# Tuning a nanobody against CMP-N-acetylneuraminic acid synthetase

The target is CMP-N-acetylneuraminic acid synthetase from Gammaproteobacteria, an enzyme that activates sialic acid.

Target sequence: MGDTGDILVVIPARGGSKRLPRKNVLPLAGKPLICWTIEAALEAKLNARIMVTSDDEEILAIARQYGSQGVTAYKRPDELATDTASTADVLIDAIKAEQAAGHDPKTLVLLQPTSPLRNAEDIRGALDVYREGRCENTVVTVCEVDHPTAWVGTIAEGARLEGIDLSGKRSQDYQKEYRLNGAVYVARVDWLVSSGVVFTERLCASVMQREHSVDVDELLDLRVCEAALSNQK

Starting nanobody: EVQLVESGGGLVQPGGSLRLSCAASGFTFEEYNFSWVRQAPGKGLEWVATIRVYKGSTDYVDSVKGRFTISRDNAKKSLYLQMNSLRAEDTAVYYCAKLGQDPPGPDYRGQGTLVTVSS

Here is the predicted structure of the unmutated complex.
Amino acid sequence: MGDTGDILVVIPARGGSKRLPRKNVLPLAGKPLICWTIEAALEAKLNARIMVTSDDEEILAIARQYGSQGVTAYKRPDELATDTASTADVLIDAIKAEQAAGHDPKTLVLLQPTSPLRNAEDIRGALDVYREGRCENTVVTVCEVDHPTAWVGTIAEGARLEGIDLSGKRSQDYQKEYRLNGAVYVARVDWLVSSGVVFTERLCASVMQREHSVDVDELLDLRVCEAALSNQK
Amino acid sequence: EVQLVESGGGLVQPGGSLRLSCAASGFTFEEYNFSWVRQAPGKGLEWVATIRVYKGSTDYVDSVKGRFTISRDNAKKSLYLQMNSLRAEDTAVYYCAKLGQDPPGPDYRGQGTLVTVSS
Repeated sequence: MGDTGDILVVIPARGGSKRLPRKNVLPLAGKPLICWTIEAALEAKLNARIMVTSDDEEILAIARQYGSQGVTAYKRPDELATDTASTADVLIDAIKAEQAAGHDPKTLVLLQPTSPLRNAEDIRGALDVYREGRCENTVVTVCEVDHPTAWVGTIAEGARLEGIDLSGKRSQDYQKEYRLNGAVYVARVDWLVSSGVVFTERLCASVMQREHSVDVDELLDLRVCEAALSNQK
Repeated sequence: EVQLVESGGGLVQPGGSLRLSCAASGFTFEEYNFSWVRQAPGKGLEWVATIRVYKGSTDYVDSVKGRFTISRDNAKKSLYLQMNSLRAEDTAVYYCAKLGQDPPGPDYRGQGTLVTVSS
């Protein structure tokens, strides 16, 4: 079992979003989208500093409502709020701001607010996998795919579908496959800062339920999340 | 189609120099961070250097600091690694990598170029 050292949780949330305007502040079941992620981080009880990094004053104001619980509202540089800014650069900026404030995080936990159904147990599970791997390799969360990737293909010229397994094999006869869901990333700070890369050569996976793995990009995705939350009653 | 093509490797004596190039196509080159990684025979990948869009900053693994310089030319859509004072332990296949953006995802690598440092 590895030692994480101090943990920094980073929740990056821009004010701009093209496909769903104001996405991070739209209500999901009566609560702004980003609040689901902030509260999951708090409920995980990681004894960690939590930072919301944003260019947007409404998002920062929401984060400040959690200030007494240890959430930092951090205004990111405008250059890091553009469509072309990389997430790795946003995370390195957040780490350097924490270091400038006198902290020395060794482990970064990235929580994307577009995964509102990822909960405290999912966060803790990813950290458990990280510790079991001796805090060496980046952990990513995954979920089981809906269908075998053998049934995923491309459409070529002449409307030809290519790359599909035509054997007649049933879906249950394929080996289980998993996809990245974007909900939790756990990474070594020294690797990320020095390399500029979130992913290590080898990745470890933490498995999440598909029901927790909805990525919000369009209005339909919010409706899916609302339905999933209603079913939890 | 994303393509990264490394070149400039070869056989060189200890203390010598090489300049590696990486020609990129199929994406907006100037929007991405890049790195050089290397793989010695029978070993895993080792990160060597990174160049970032933000502030143009660069970082290097300690073993190459002061000897290697990463650079980019956005007009030519090319990434470079100037390697000076080469040592036997620098022998590896060198890959350029287009780093993931948002959300973080797997990096894309080229096919690599071999550098052999040997008397």

The site on the target combines a polar stretch (Thr84, Ser86, Thr87, Asp89) with hydrophobic residues such as Leu80, Trp191 and Phe199. Numbering runs sequentially along each chain, with no antibody scheme. All structures and binding effects here are computed rather than measured. Each mutant is compared with the baseline, the best design so far.

## Glycine 105 to leucine

Q: Gly105, in the binder's CDR3 loop, grazes target Phe199. Is leucine likely to strengthen binding?

A: No, it probably weakens it. No reliable pose emerges, so contacts cannot explain the loss.

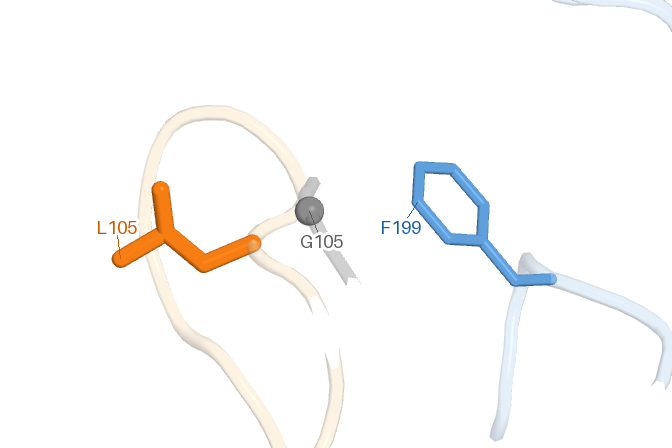
Glycine 105 to leucine beside target Phe199, with the old residue gray, the new orange and the target blue. Each close-up shows one of several predicted models, with close polar atoms joined by dashes; the text follows the consensus of the predictions, so the two can differ.

## Proline 103 to threonine

Q: CDR3's Pro103 lightly touches target Gln112 and Tyr185. True or false: threonine is predicted to loosen binding.

A: False; predicted binding is roughly equal, and proline stays. Threonine keeps those light contacts and also brushes target Thr87, suggesting the ring is dispensable.

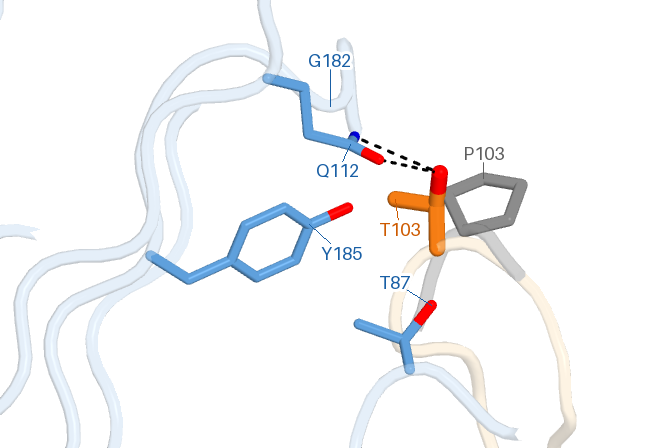
Proline 103 to threonine, with target Thr87, Gln112 and Tyr185.

## Proline 106 to isoleucine

Q: CDR3's Pro106 rests against target Phe199. Is isoleucine a predicted improvement?

A: No, a step backward. The mutant's placement is uncertain, but proline's rigidity may help shape the loop.

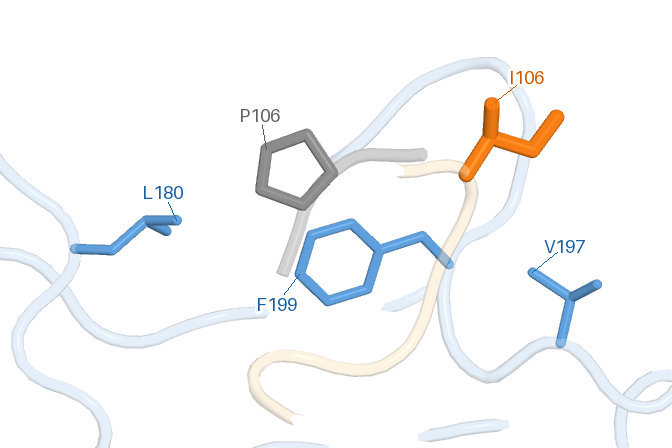
Proline 106 to isoleucine, overlaid on the baseline pose, with target Leu180, Val197 and Phe199.

## Asparagine 33 to histidine

Q: CDR1's Asn33 hydrogen-bonds to target Asp89. Is histidine likely to tighten binding?

A: No, it probably weakens it greatly. There is no dependable pose to inspect; perhaps the ring cannot fit where the smaller amide donates its bond.

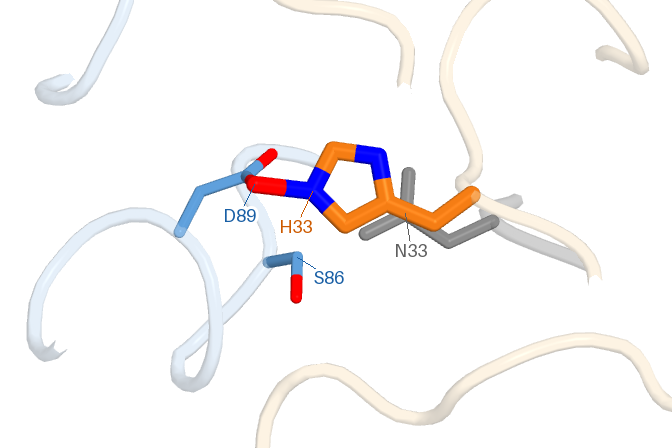
Asparagine 33 to histidine, with target Ser86 and Asp89.

## Tyrosine 54 to valine

Q: CDR2's Tyr54 lies against target Glu79, Leu80 and Asp89. True or false: the valine mutant is expected to bind less tightly.

A: True, predicted binding is weaker. The pose is unresolved, but valine may be too short to cover the same surface.

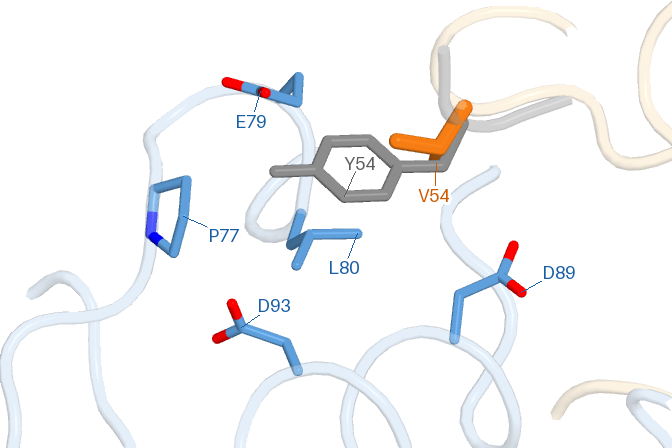
Tyrosine 54 to valine, with target Glu79, Leu80 and Asp89.

## Aspartate 102 to glycine

Q: CDR3's Asp102 hydrogen-bonds to target Thr87. Is glycine predicted to improve on the baseline?

A: Yes, and it is carried forward. Glycine's backbone hydrogen-bonds to both the backbone and side chain of Thr87. Binder Pro104 gains packing against target Phe199, while binder Gln101 loses its packing against target Ser86. Shedding the side chain plausibly lets the main chain settle closer.

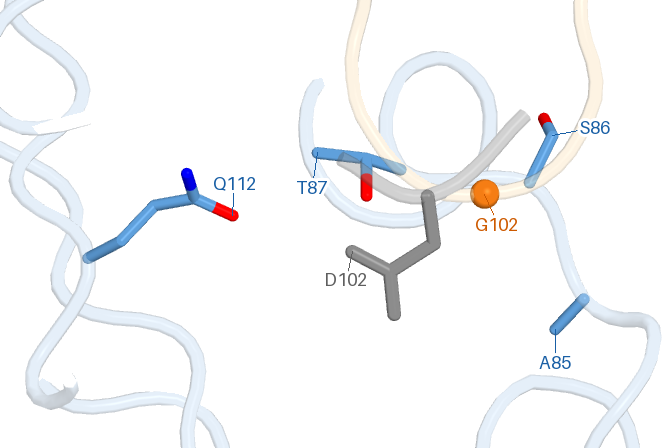
Aspartate 102 to glycine, with target Ser86, Thr87 and Gln112.

## Tyrosine 54 to asparagine

Q: Binder Tyr54 now contacts target Pro77, Glu79 and Leu80. Is asparagine likely to strengthen binding?

A: No, it probably weakens it sharply, and no trustworthy pose results. A small polar amide seems a poor substitute for a broad ring against proline and leucine.

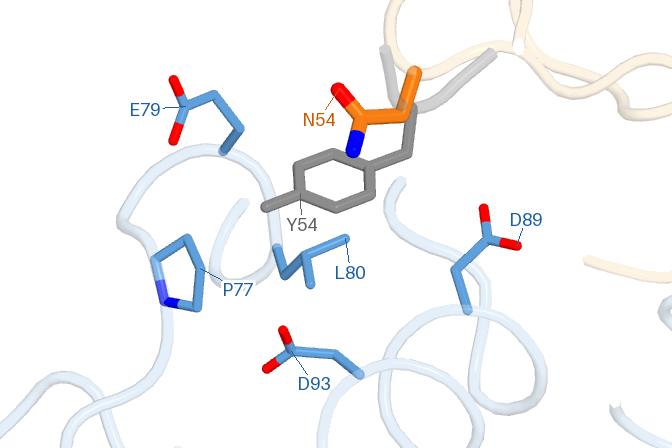
Tyrosine 54 to asparagine, overlaid on the baseline pose, with target Pro77, Glu79 and Leu80.

## Arginine 52 to asparagine

Q: CDR2's Arg52 forms a salt bridge with target Asp89 and leans on Ile92, near the target's like-charged Lys96. True or false: asparagine lowers predicted affinity.

A: True, by a wide margin. The mutant cannot be placed with confidence. Losing arginine's charge pairing and reach presumably outweighs any relief from repulsion.

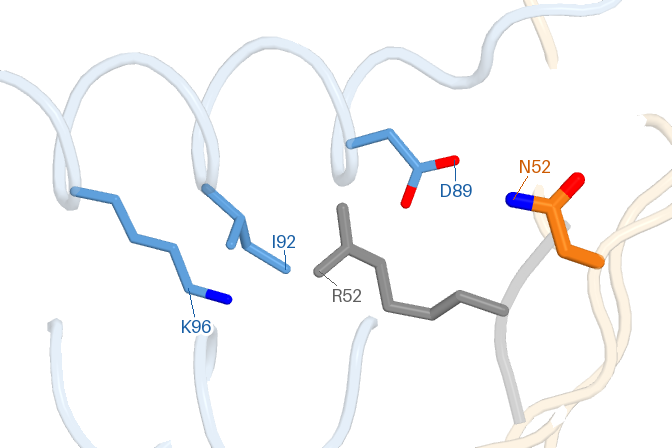
Arginine 52 to asparagine, with target Asp89, Ile92 and Lys96.

## Glutamine 101 to asparagine

Q: CDR3's Gln101 sits against target Thr84 and hydrogen-bonds to its backbone. Is asparagine a predicted improvement?

A: Yes, and it joins the baseline. Both interactions persist, so the gain has no obvious source; a shorter amide may have less freedom to lose on binding.

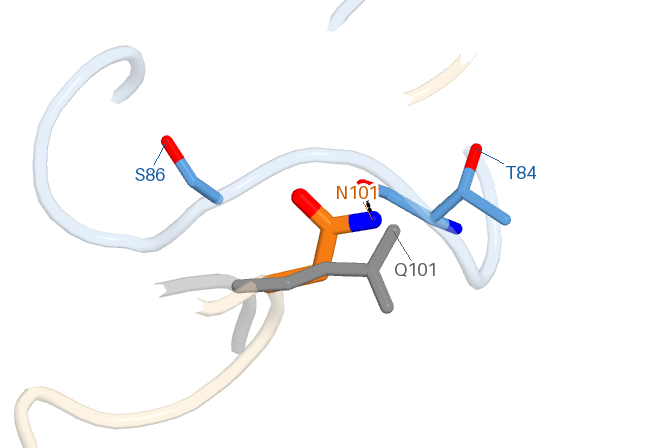
Glutamine 101 to asparagine, with target Thr84 and Ser86.

## Glycine 100 to serine

Q: CDR3's Gly100 just reaches target Ser86. Is serine likely to strengthen binding?

A: Yes, likely, and the mutation is kept. The contact remains faint and does not explain the benefit, though serine might steady the loop.

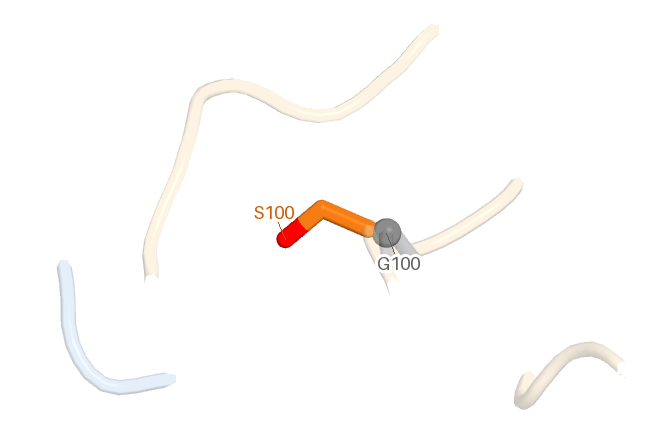
Glycine 100 to serine, with no target residue close enough to show.

## Serine 57 to alanine

Q: CDR2's Ser57 has no consistent contact with the target. True or false: alanine is predicted to loosen binding.

A: False; modelled binding is tighter, making this the new baseline. Alanine makes no steady contact either, so the effect may be indirect.

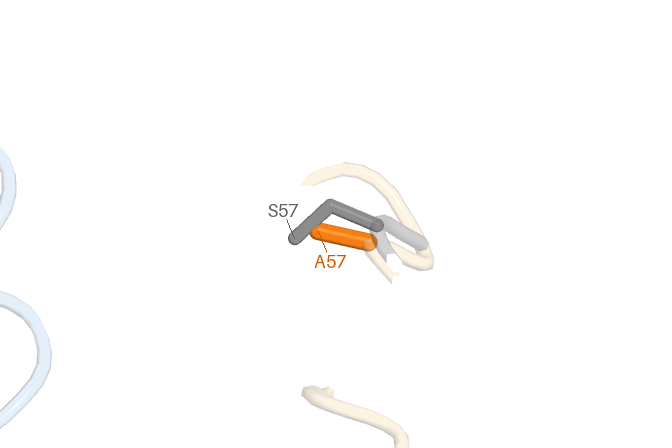
Serine 57 to alanine, with no target residue near enough to draw.

## Glutamate 31 to glutamine

Q: CDR1's Glu31 rests on target Thr84. Is glutamine predicted to do better?

A: No, roughly equal, so glutamate stays. Glutamine makes the same contact, suggesting that charge matters little here.

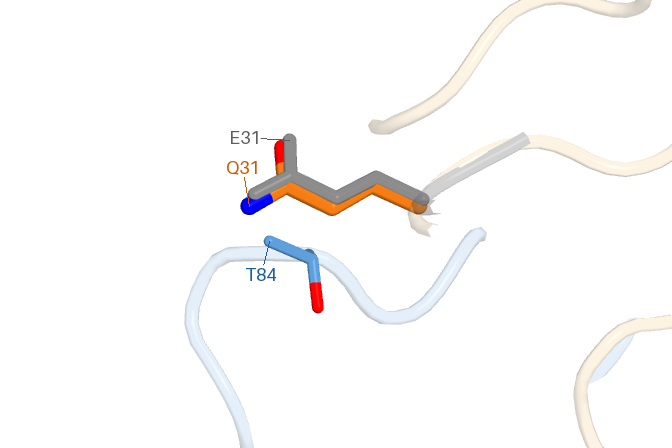
Glutamate 31 to glutamine, with target Thr84.

## Proline 103 to glycine

Q: Binder Pro103 now skims target Thr87 and Gln112. Is glycine likely to tighten binding?

A: No, it probably weakens it substantially. Glycine only brushes Thr87. Binder Pro106 gains packing against target Phe199, but framework Leu45 loses its packing against target Glu201. Since threonine is tolerated in an earlier baseline, the trouble may be glycine's flexibility.

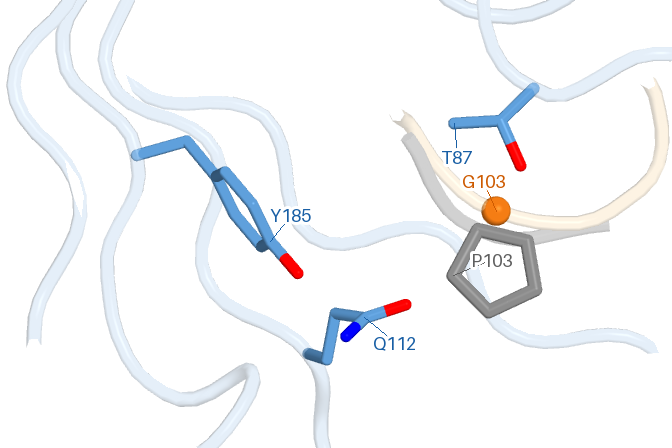
Proline 103 to glycine, with target Thr87, Gln112 and Tyr185.

## Asparagine 101 to leucine

Q: In the current baseline, binder Asn101 only grazes target Thr84 and Ser86. True or false: leucine is expected to weaken binding.

A: True, predicted binding falls, although leucine packs more fully against both residues. This polar patch may prefer an amide to a hydrocarbon.

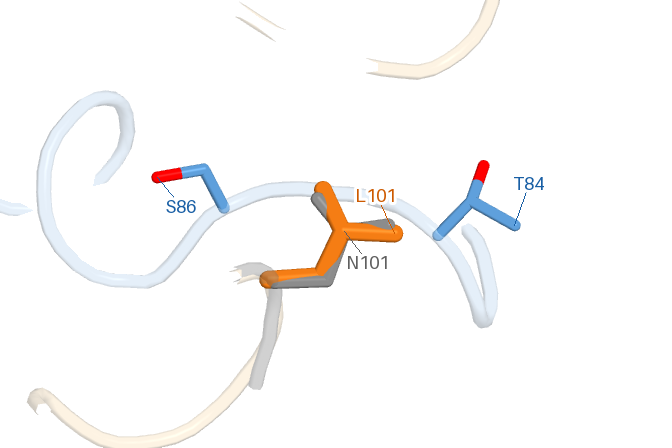
Asparagine 101 to leucine, with target Thr84 and Ser86.

## Tyrosine 54 to proline

Q: Binder Tyr54 lies against target Glu79 and Leu80. Is proline a predicted improvement?

A: No, a large step backward. Proline makes no lasting target contact, and binder Leu45, Thr50 and Arg52 lose their packing against target Glu201, Ser195 and Ile92, respectively. As with valine and asparagine, losing the aromatic ring is the likely cost, and proline may also distort CDR2.

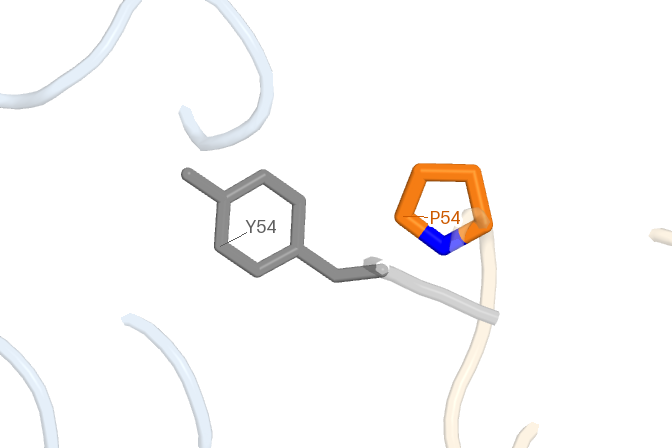
Tyrosine 54 to proline, with the baseline overlaid on the mutant's pose and no target residue close enough to show.

## The final design

The best design combines serine 57 to alanine, glycine 100 to serine, glutamine 101 to asparagine and aspartate 102 to glycine. It is predicted to bind far better than the start, with a confidently modelled interface.

Final sequence: EVQLVESGGGLVQPGGSLRLSCAASGFTFEEYNFSWVRQAPGKGLEWVATIRVYKGATDYVDSVKGRFTISRDNAKKSLYLQMNSLRAEDTAVYYCAKLSNGPPGPDYRGQGTLVTVSS

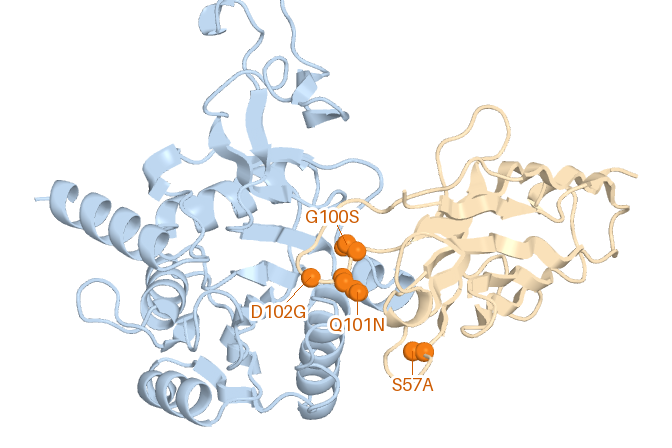
The final complex, with the target pale blue, the binder pale orange and side chains that differ from the start as orange spheres.

## What this target wants

The predictions favor polar partners for target Asp89: a compact hydrogen-bond donor at binder position 33 and a long, positive arginine at 52. Nearby, they favor tyrosine's broad ring at 54, against target Glu79 and Leu80.

In CDR3, they favor glycine at 102, whose backbone bonds to target Thr87, along with small polar residues at 100 and 101. Alanine at 57 in CDR2 is preferred despite having no steady contact.

Other modelled contacts are untested by mutation. Binder Pro104 nestles among target Thr87, Leu110, Tyr185, Val198 and Phe199, and binder Leu99 meets target Val197. Framework Trp47 covers target Trp191, Ser194 and Ser195, while binder Thr50 hydrogen-bonds to the backbone of that last serine.

The predictions argue against histidine at 33, asparagine at 52, smaller nonaromatic residues at 54, leucine at 101 or 105, and isoleucine at 106. Glycine has to be judged position by position: it is favored at 102 but strongly disfavored at 103.